Interviewer: The target is the SUI1 domain-containing protein from Fungi, and its sequence is: MDPLTSASIDPFAEADEDTGETKQAQNYIHIRIQQRNGRKTLTTVQGLPKKFDQKKILKVIKKQFACNGTIVADSEMGEVIQLQGDQRKVVQEFLINKKEGLGLDAKTIKVHGF
The binder at the start is a nanobody, numbered sequentially along the chain shown: DVQLVESGGGLVHPGGSLRLSCAASGRSISLYDMGWFRQAPGKDREFVAAIDWSDGSTYYADSVQGRFTISRDNDKNSVYLQMNSLKPEDTAVYYCAAARPLLRTDDKENYLYWGRGTQVTVSS

A model of the two together, with the target as the first chain:
Amino acid sequence: MDPLTSASIDPFAEADEDTGETKQAQNYIHIRIQQRNGRKTLTTVQGLPKKFDQKKILKVIKKQFACNGTIVADSEMGEVIQLQGDQRKVVQEFLINKKEGLGLDAKTIKVHGF
Amino acid sequence: DVQLVESGGGLVHPGGSLRLSCAASGRSISLYDMGWFRQAPGKDREFVAAIDWSDGSTYYADSVQGRFTISRDNDKNSVYLQMNSLKPEDTAVYYCAAARPLLRTDDKENYLYWGRGTQVTVSS
């Protein structure tokens, strides 16, 4: 344990900073919201494990949530699902659902924009 | 659990055809993506074909595209692989397999249930 008692330490050392070890041990799935103009909102889902088929998942999401969506390639983040509207809550529930969804651990999902 | 039993393998000349069958029991195959994999001597098991659980979309390895056709019959709880224009390179043990939906079908690590395999030999 590296308490905050050390002098000359990075101002962020007290929080989650444990050098590269902690950052490299955790990969998150990020659900974000984006507003492209005053009335339109997009939801993005980034970081799904490679074993999942993003095209199939998008097809199910579009049908279950009656929304439009697409997959966009990103050089750093890989394939990113984009959904029309604020779908953060329903997407989070789908990712976690073990029977009708992906059965992912809620702790691996971060929902942004609140 | 799902039990899978392949049949229909055998010896055939180059250019010939075979039809493999995979009979399933225990649970309905309508709940799974179904796939065929093959393993030649000394090589890793490789993806051949898959059929989607919901809409019946099919996927093929490049090496068999246009020659092989996967199909399923949910009433008979069976999956088939029609193999045409067979080549010596198609010689392998062919395995039927089942996976949860929504996973990549070309990744053998995603498949939960496997048959024992059936030998296909393409030789002069």
Structures and binding effects alike are computed predictions here, not measurements. The first candidate has one swap, L to D at position 112, late in the CDR3 loop. How does it fare?

Designer: Predicted binding is stronger, so D112 is carried into the working design. The contacts don't explain the gain. Neither the old leucine nor the new aspartate has a steady contact with the target, so whatever helps is not visible at the interface.

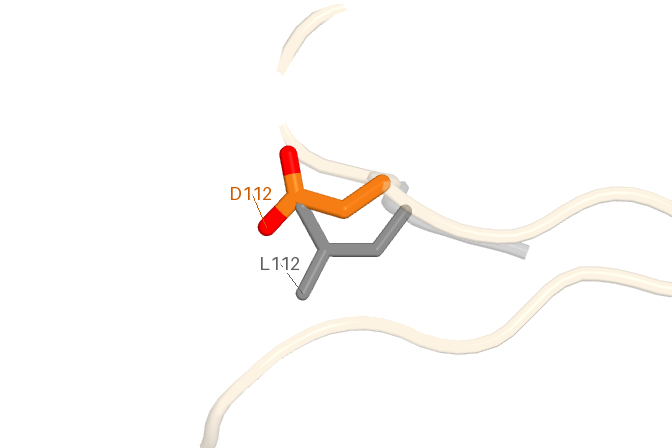
Close-up of L to D at position 112, with the old side chain gray, the new one orange and the target in blue, though no target residue is close enough to be drawn. In every panel, a dashed line is a polar contact in that particular model; the text goes by what most predictions agree on, which may be fewer bonds.

Interviewer: Next comes D to F at position 55, in CDR2. What does that do?

Designer: It is predicted to weaken binding, and the working design keeps D55. That aspartate forms a salt bridge with the target's K59. The phenylalanine still lies against K59, but it has no charge to offer. Losing the pairing of opposite charges probably costs more here than the ring's contact returns.

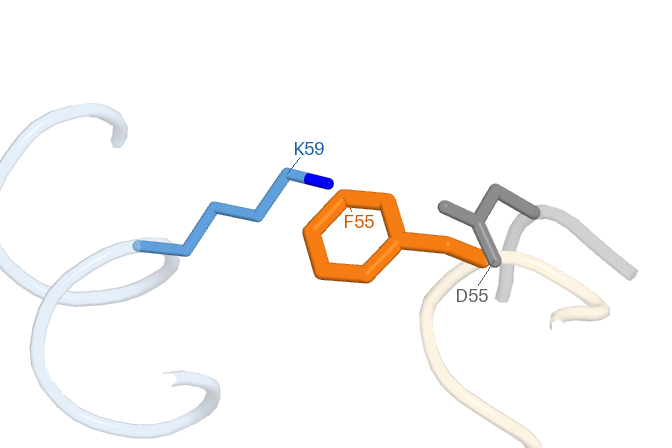
Close-up of D to F at position 55, with the target's K59 drawn.

Interviewer: The following candidate has T to S at position 105, in CDR3. Those two side chains are close relatives. Is there any difference?

Designer: There is: predicted binding is stronger, and S105 joins the working design. T105 makes only slight contact with the target's K56, whereas S105 hydrogen-bonds to it. The backbone of the binder's L103 also gains a hydrogen bond to K56, while the binder's D52 loses its salt bridge with that same lysine. Serine keeps threonine's hydroxyl but is smaller, which may let it sit better against K56.

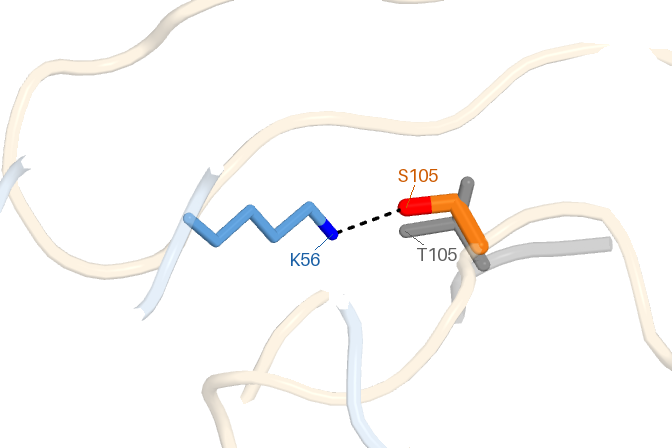
Close-up of T to S at position 105, with the target's K56 drawn.

Interviewer: Now three swaps together: D to F at position 33 in CDR1, D to N at position 55 in CDR2, and R to K at position 104 in CDR3. What is the result?

Designer: Predicted binding is much weaker, and none of the three is kept. D33 has a salt bridge with the target's K56, and F33 merely rests against that lysine. D55 has one with K59, and N55 makes no steady contact. K104 keeps the hydrogen bonds R104 makes, from its side chain to the backbone of K50 and between backbones with K51. S105 also loses its hydrogen bond to K56. The likeliest cause is the removal of two negative charges that face lysines, but the candidate doesn't separate the three swaps.

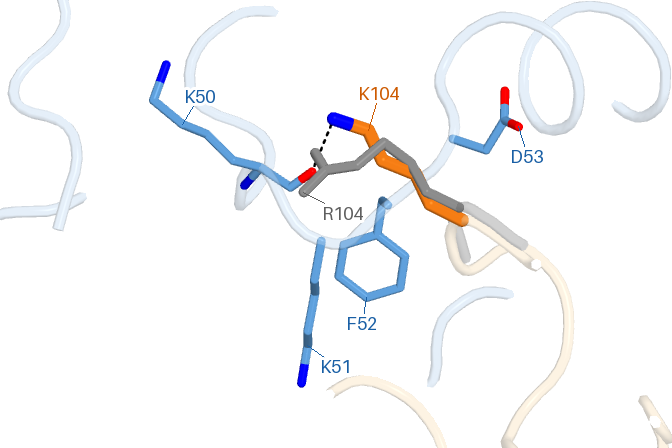
Close-up of R to K at position 104, with the target's K50, K51, F52 and D53 drawn.

Interviewer: Position 104 comes up again, this time alone: R to D. What happens?

Designer: This swap is predicted to weaken binding by a large margin, so R104 stays. In the working design its side chain hydrogen-bonds to the backbone of the target's K50, its backbone pairs with that of K51, and it lies against K51 and D53. With D104 the model finds no reliable placement, so the new contacts can't be read. One plausible reason is charge: the swap puts an acid where the arginine sits beside the target's own acidic D53.

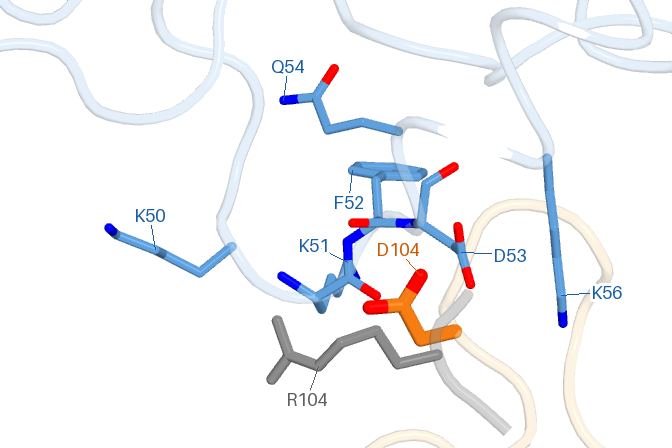
Close-up of R to D at position 104, with the variant laid onto the earlier design's pose and the target's K50, K51, F52, D53, Q54 and K56 drawn.

Interviewer: Then S to D at position 105, the CDR3 residue that meets K56. Does a negative charge suit that spot?

Designer: Not according to the prediction: binding is weaker, and S105 remains. The contacts would suggest otherwise. S105 hydrogen-bonds to the target's K56, D105 forms a salt bridge with it, and the binder's D52 regains its own salt bridge to the same lysine. Nothing in that list accounts for the loss. It is a useful warning that an added salt bridge doesn't guarantee a better prediction.

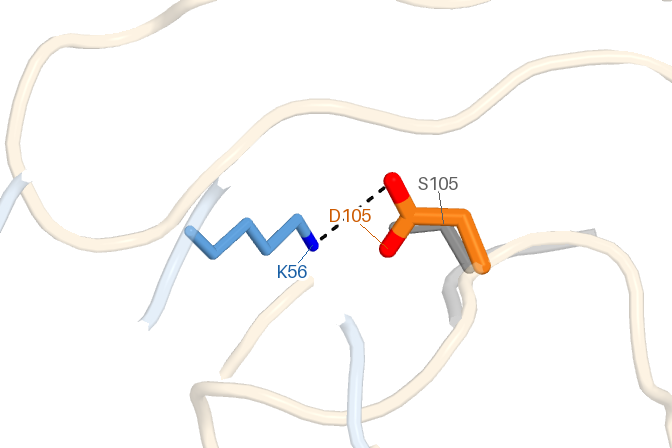
Close-up of S to D at position 105, with the target's K56 drawn.

Interviewer: What about L to D at position 102, in the middle of CDR3?

Designer: Predicted binding is much weaker, and the working design holds on to its leucine. The binder's L102 lies against the target's K56, I57 and L102, and its backbone hydrogen-bonds with that of D53. No trustworthy placement emerges for D102, so its contacts are unknown. A charged side chain is probably a poor match for a surface that includes greasy residues such as I57 and L102 of the target.

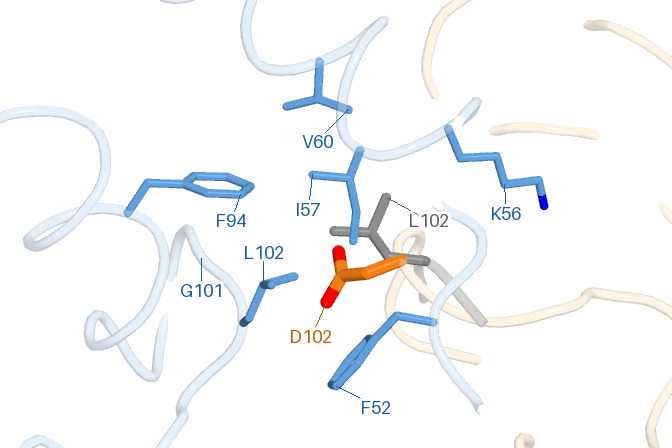
Close-up of L to D at position 102, with the target's F52, K56, I57, V60, F94, G101 and L102 drawn.

Interviewer: Another set of three: W to R at position 53 in CDR2, with R to P at position 100 and L to F at position 102, both in CDR3. How do they do as a group?

Designer: As a group they are predicted to strengthen binding, and all three enter the working design. W53 has no steady contact, while R53 forms a salt bridge with the target's E100 and a side-chain hydrogen bond to the backbone of K99. P100 gives up what R100 has: hydrogen bonds to the backbone of the target's G101 and L102, and contact with L102. F102 keeps the backbone pairing with D53 and spreads over K56, I57, V60, F94, G101 and L102.

Around them, D52 regains its salt bridge with K56 and also rests against it, S57 gains a hydrogen bond to K59, and N110 loses one to the backbone of K51. The new charge pair and the larger greasy contact are likely contributors, but nothing here divides the credit.

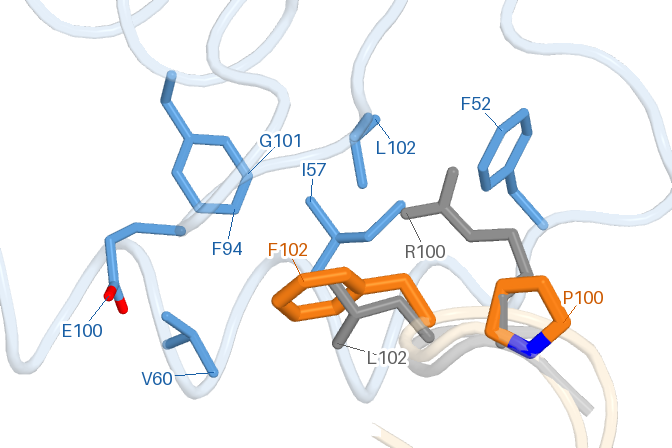
Close-up of L to F at position 102 and R to P at position 100, with the target's F52, I57, V60, F94, E100, G101 and L102 drawn.

Interviewer: With those in place, D to F at position 55 is tried again. Is the answer the same as before?

Designer: No, this time predicted binding is about unchanged, and D55 stays. The swap again gives up the salt bridge with the target's K59, but F55 now lies against V60 and K63 as well as K59. Against that, D52 loses both its salt bridge and its packing with K56. The wider contact may offset the lost charge pairs, so the value of D55 seems to depend on its surroundings.

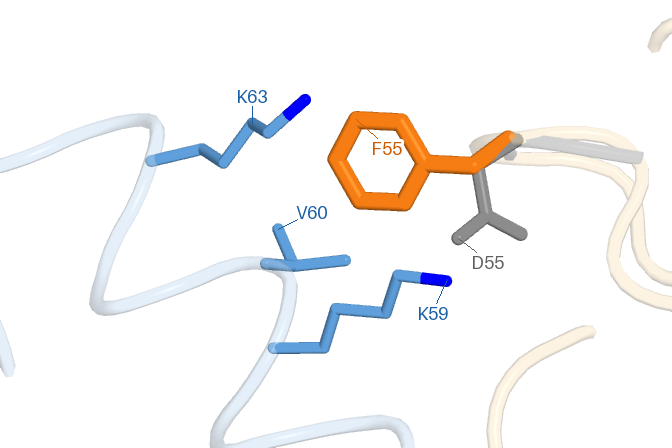
Close-up of D to F at position 55 in the later working design, with the target's K59, V60 and K63 drawn.

Interviewer: Next is N to G at position 110, toward the end of CDR3.

Designer: It is predicted to weaken binding, so N110 is retained. The asparagine has only a slight contact with the target's K51, and the glycine has no steady one. So small a change at the interface doesn't really explain the result.

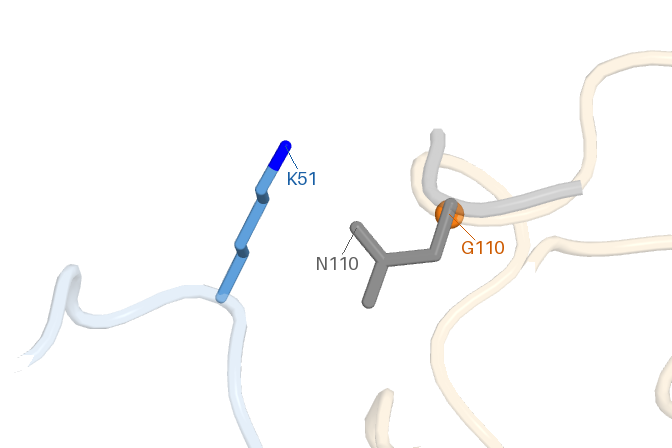
Close-up of N to G at position 110, with the target's K51 drawn.

Interviewer: Three more together: D to G at position 55, F to Y at position 102 and R to Y at position 104. What becomes of them?

Designer: Predicted binding is much weaker, and the working design is unchanged. Y102 keeps every contact listed for F102, so the visible losses lie elsewhere. G55 has no side chain to pair with the target's K59. Y104 rests against K51, F52 and D53 but lacks both of R104's hydrogen bonds, to the backbones of K50 and K51. D52 also stops resting against K56. The lost polar contacts at 55 and 104 are the likelier reasons, though the swaps aren't tested apart.

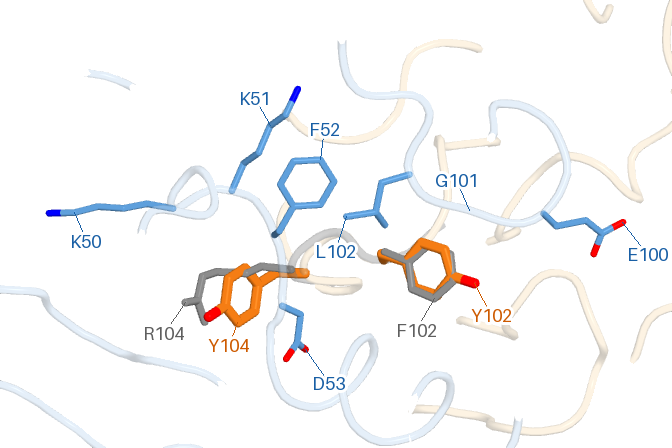
Close-up of F to Y at position 102 and R to Y at position 104, with the target's K50, K51, F52, D53, E100, G101 and L102 drawn.

Interviewer: Back to position 105, now with S to E. Does the longer acid fare any better?

Designer: It does not improve on serine: predicted binding is weaker, and S105 stays. E105 replaces the hydrogen bond to the target's K56 with a salt bridge, but it also brings a negative charge close to the target's D53, and D33 loses its own salt bridge with K56. Repulsion between like charges may be part of the cost.

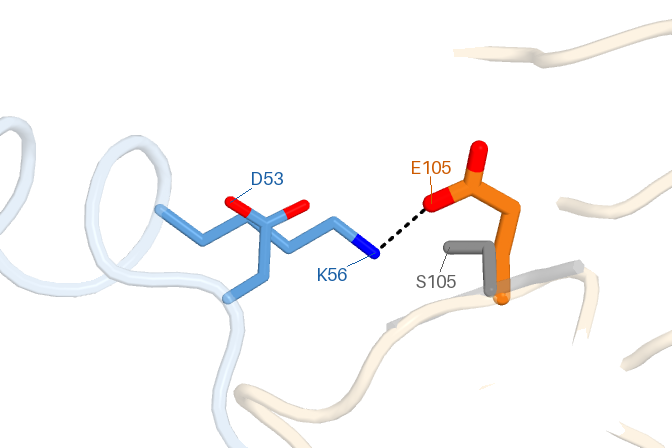
Close-up of S to E at position 105, with the target's D53 and K56 drawn.

Interviewer: And F to S at position 102, on its own?

Designer: That swap is predicted to weaken binding greatly, and F102 is kept. S102 retains the backbone pairing with the target's D53 and some contact with I57, but loses K56, V60, F94, G101 and L102. N110 recovers a side-chain hydrogen bond to the backbone of K51, which evidently doesn't make up for it. Serine is probably too small and polar to cover this greasy patch.

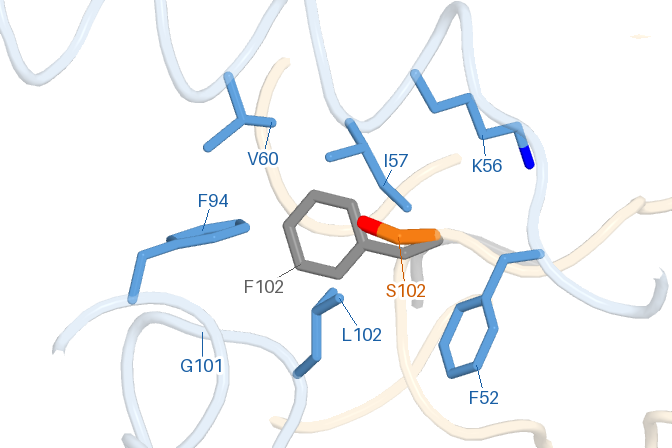
Close-up of F to S at position 102, with the target's F52, K56, I57, V60, F94, G101 and L102 drawn.

Interviewer: The next candidate combines R to N at position 53, Y to Q at position 59 and F to I at position 102. The first two are in CDR2. What is the verdict?

Designer: Predicted binding is much weaker, and all three are dropped. In the working design R53 holds the target's E100 and the backbone of K99, Y59 rests against K56, and F102 covers the greasy patch. The model gives no dependable placement for the new side chains, so what replaces those contacts is unknown. Losing an arginine's charge and two aromatic rings at once could well be costly, but no single swap can be blamed.

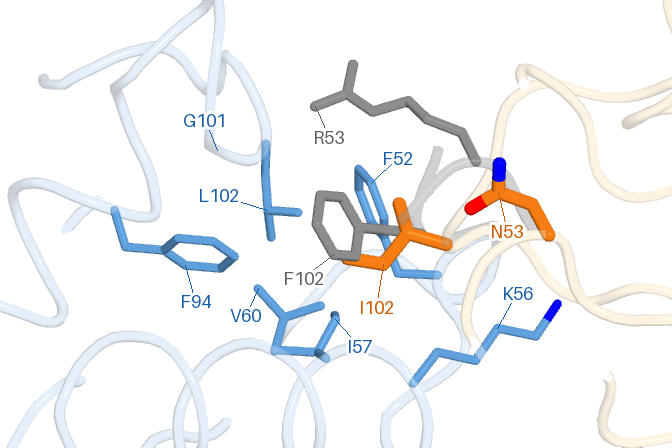
Close-up of F to I at position 102 and R to N at position 53, with the target's F52, K56, I57, V60, F94, G101 and L102 drawn.

Interviewer: Then S to D at position 57, in CDR2.

Designer: Predicted binding is practically the same, so S57 stays. The serine's hydrogen bond to the target's K59 becomes a salt bridge. D55 already pairs with that lysine, which may be why a second negative charge adds little.

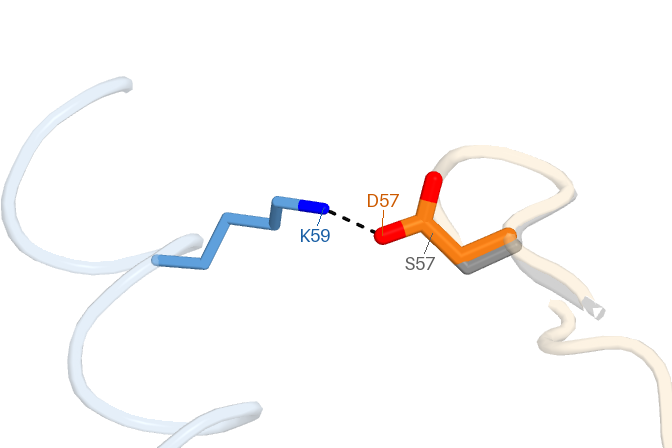
Close-up of S to D at position 57, with the target's K59 drawn.

Interviewer: Now three trims: S to A at position 54, L to V at position 103 and S to G at position 105. How much do they matter?

Designer: Together they make predicted binding weaker, and none is adopted. V103 keeps L103's contacts with the target's K51 and F52 and its backbone hydrogen bond to K56. A54 loses a slight touch on V60. G105 has only slight contact with K56, where S105 hydrogen-bonds. The missing hydroxyl at 105 is the clearest loss, though the combination leaves its share uncertain.

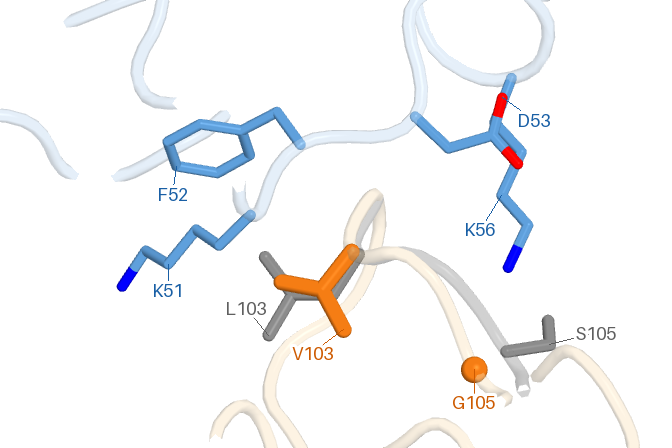
Close-up of L to V at position 103 and S to G at position 105, with the target's K51, F52, D53 and K56 drawn.

Interviewer: One more group: R to W at position 53, which restores the starting residue there, A to L at position 99 and N to D at position 110. What is predicted?

Designer: Much weaker binding, and R53, A99 and N110 all stay. W53 rests against the target's K56 and V60 but gives up E100 and the backbone of K99. Neither residue at 99 has a steady contact, and D110 loses N110's slight one with K51. Nearby, D55 and S57 lose their bonds to K59, and D52 stops resting against K56 and sits close to the target's D53, a like charge. S54 gains contact with K56 and a backbone hydrogen bond to K59. The disrupted charge pairing in CDR2 fits the drop, but the swaps aren't separated.

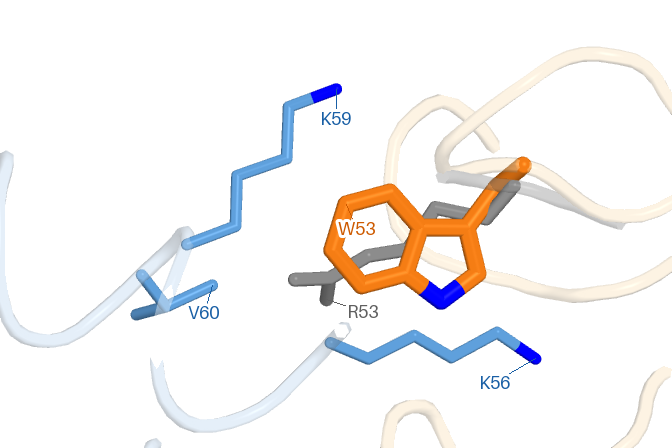
Close-up of R to W at position 53, with the old binder laid onto the new pose and the target's K56, K59 and V60 drawn.

Interviewer: So which design comes out best overall?

Designer: The working design as it stands after the arginine, proline and phenylalanine swaps. It differs from the start by R53, P100, F102, S105 and D112, and its predicted binding is much stronger than the starting nanobody's. The model is confident of its interface.

The best design's sequence is: DVQLVESGGGLVHPGGSLRLSCAASGRSISLYDMGWFRQAPGKDREFVAAIDRSDGSTYYADSVQGRFTISRDNDKNSVYLQMNSLKPEDTAVYYCAAAPPFLRSDDKENYDYWGRGTQVTVSS

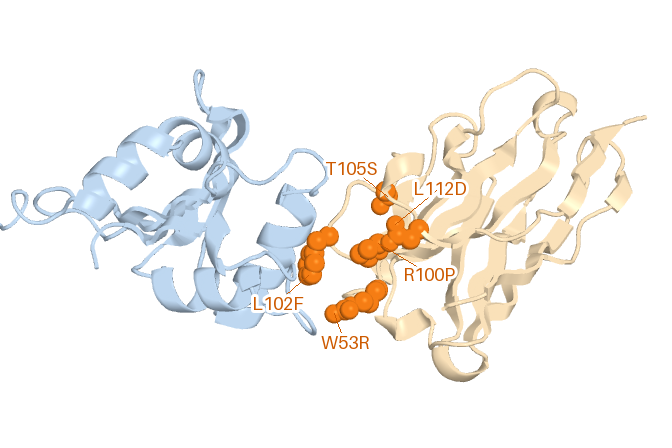
The whole final complex, with the target pale blue, the binder pale orange and the side chains that differ from the start shown as orange spheres.

Interviewer: What does this target want from a binder, then?

Designer: The predictions favor a greasy, aromatic centre ringed by well-placed polar and charged contacts. At 102, phenylalanine covers the target's I57, V60, F94 and L102. Aspartate and serine there each cost a great deal on their own. Tyrosine keeps the same contacts but was only tried in company, so it remains open.

At 104, arginine is favored for its hold on the backbones of K50 and K51. Aspartate alone is strongly disfavored, and lysine and tyrosine appear only in losing groups. At 105, a small hydroxyl is the best choice seen: serine beats threonine, aspartate and glutamate, even though both acids form a salt bridge with K56.

In CDR1 and CDR2, the acids at 33, 52 and 55 suit the lysines K56 and K59, though 55 tolerates phenylalanine in the later design and 57 accepts either serine or aspartate. Arginine at 53 suits E100, and both groups that remove it do much worse, but its own share is unproven. Asparagine at 110 is worth keeping, and aspartate at 112 helps, for reasons the contacts don't show.

What to avoid is polar or charged residues at 102, an acid at 104, and the assumption that one more salt bridge to a lysine must help.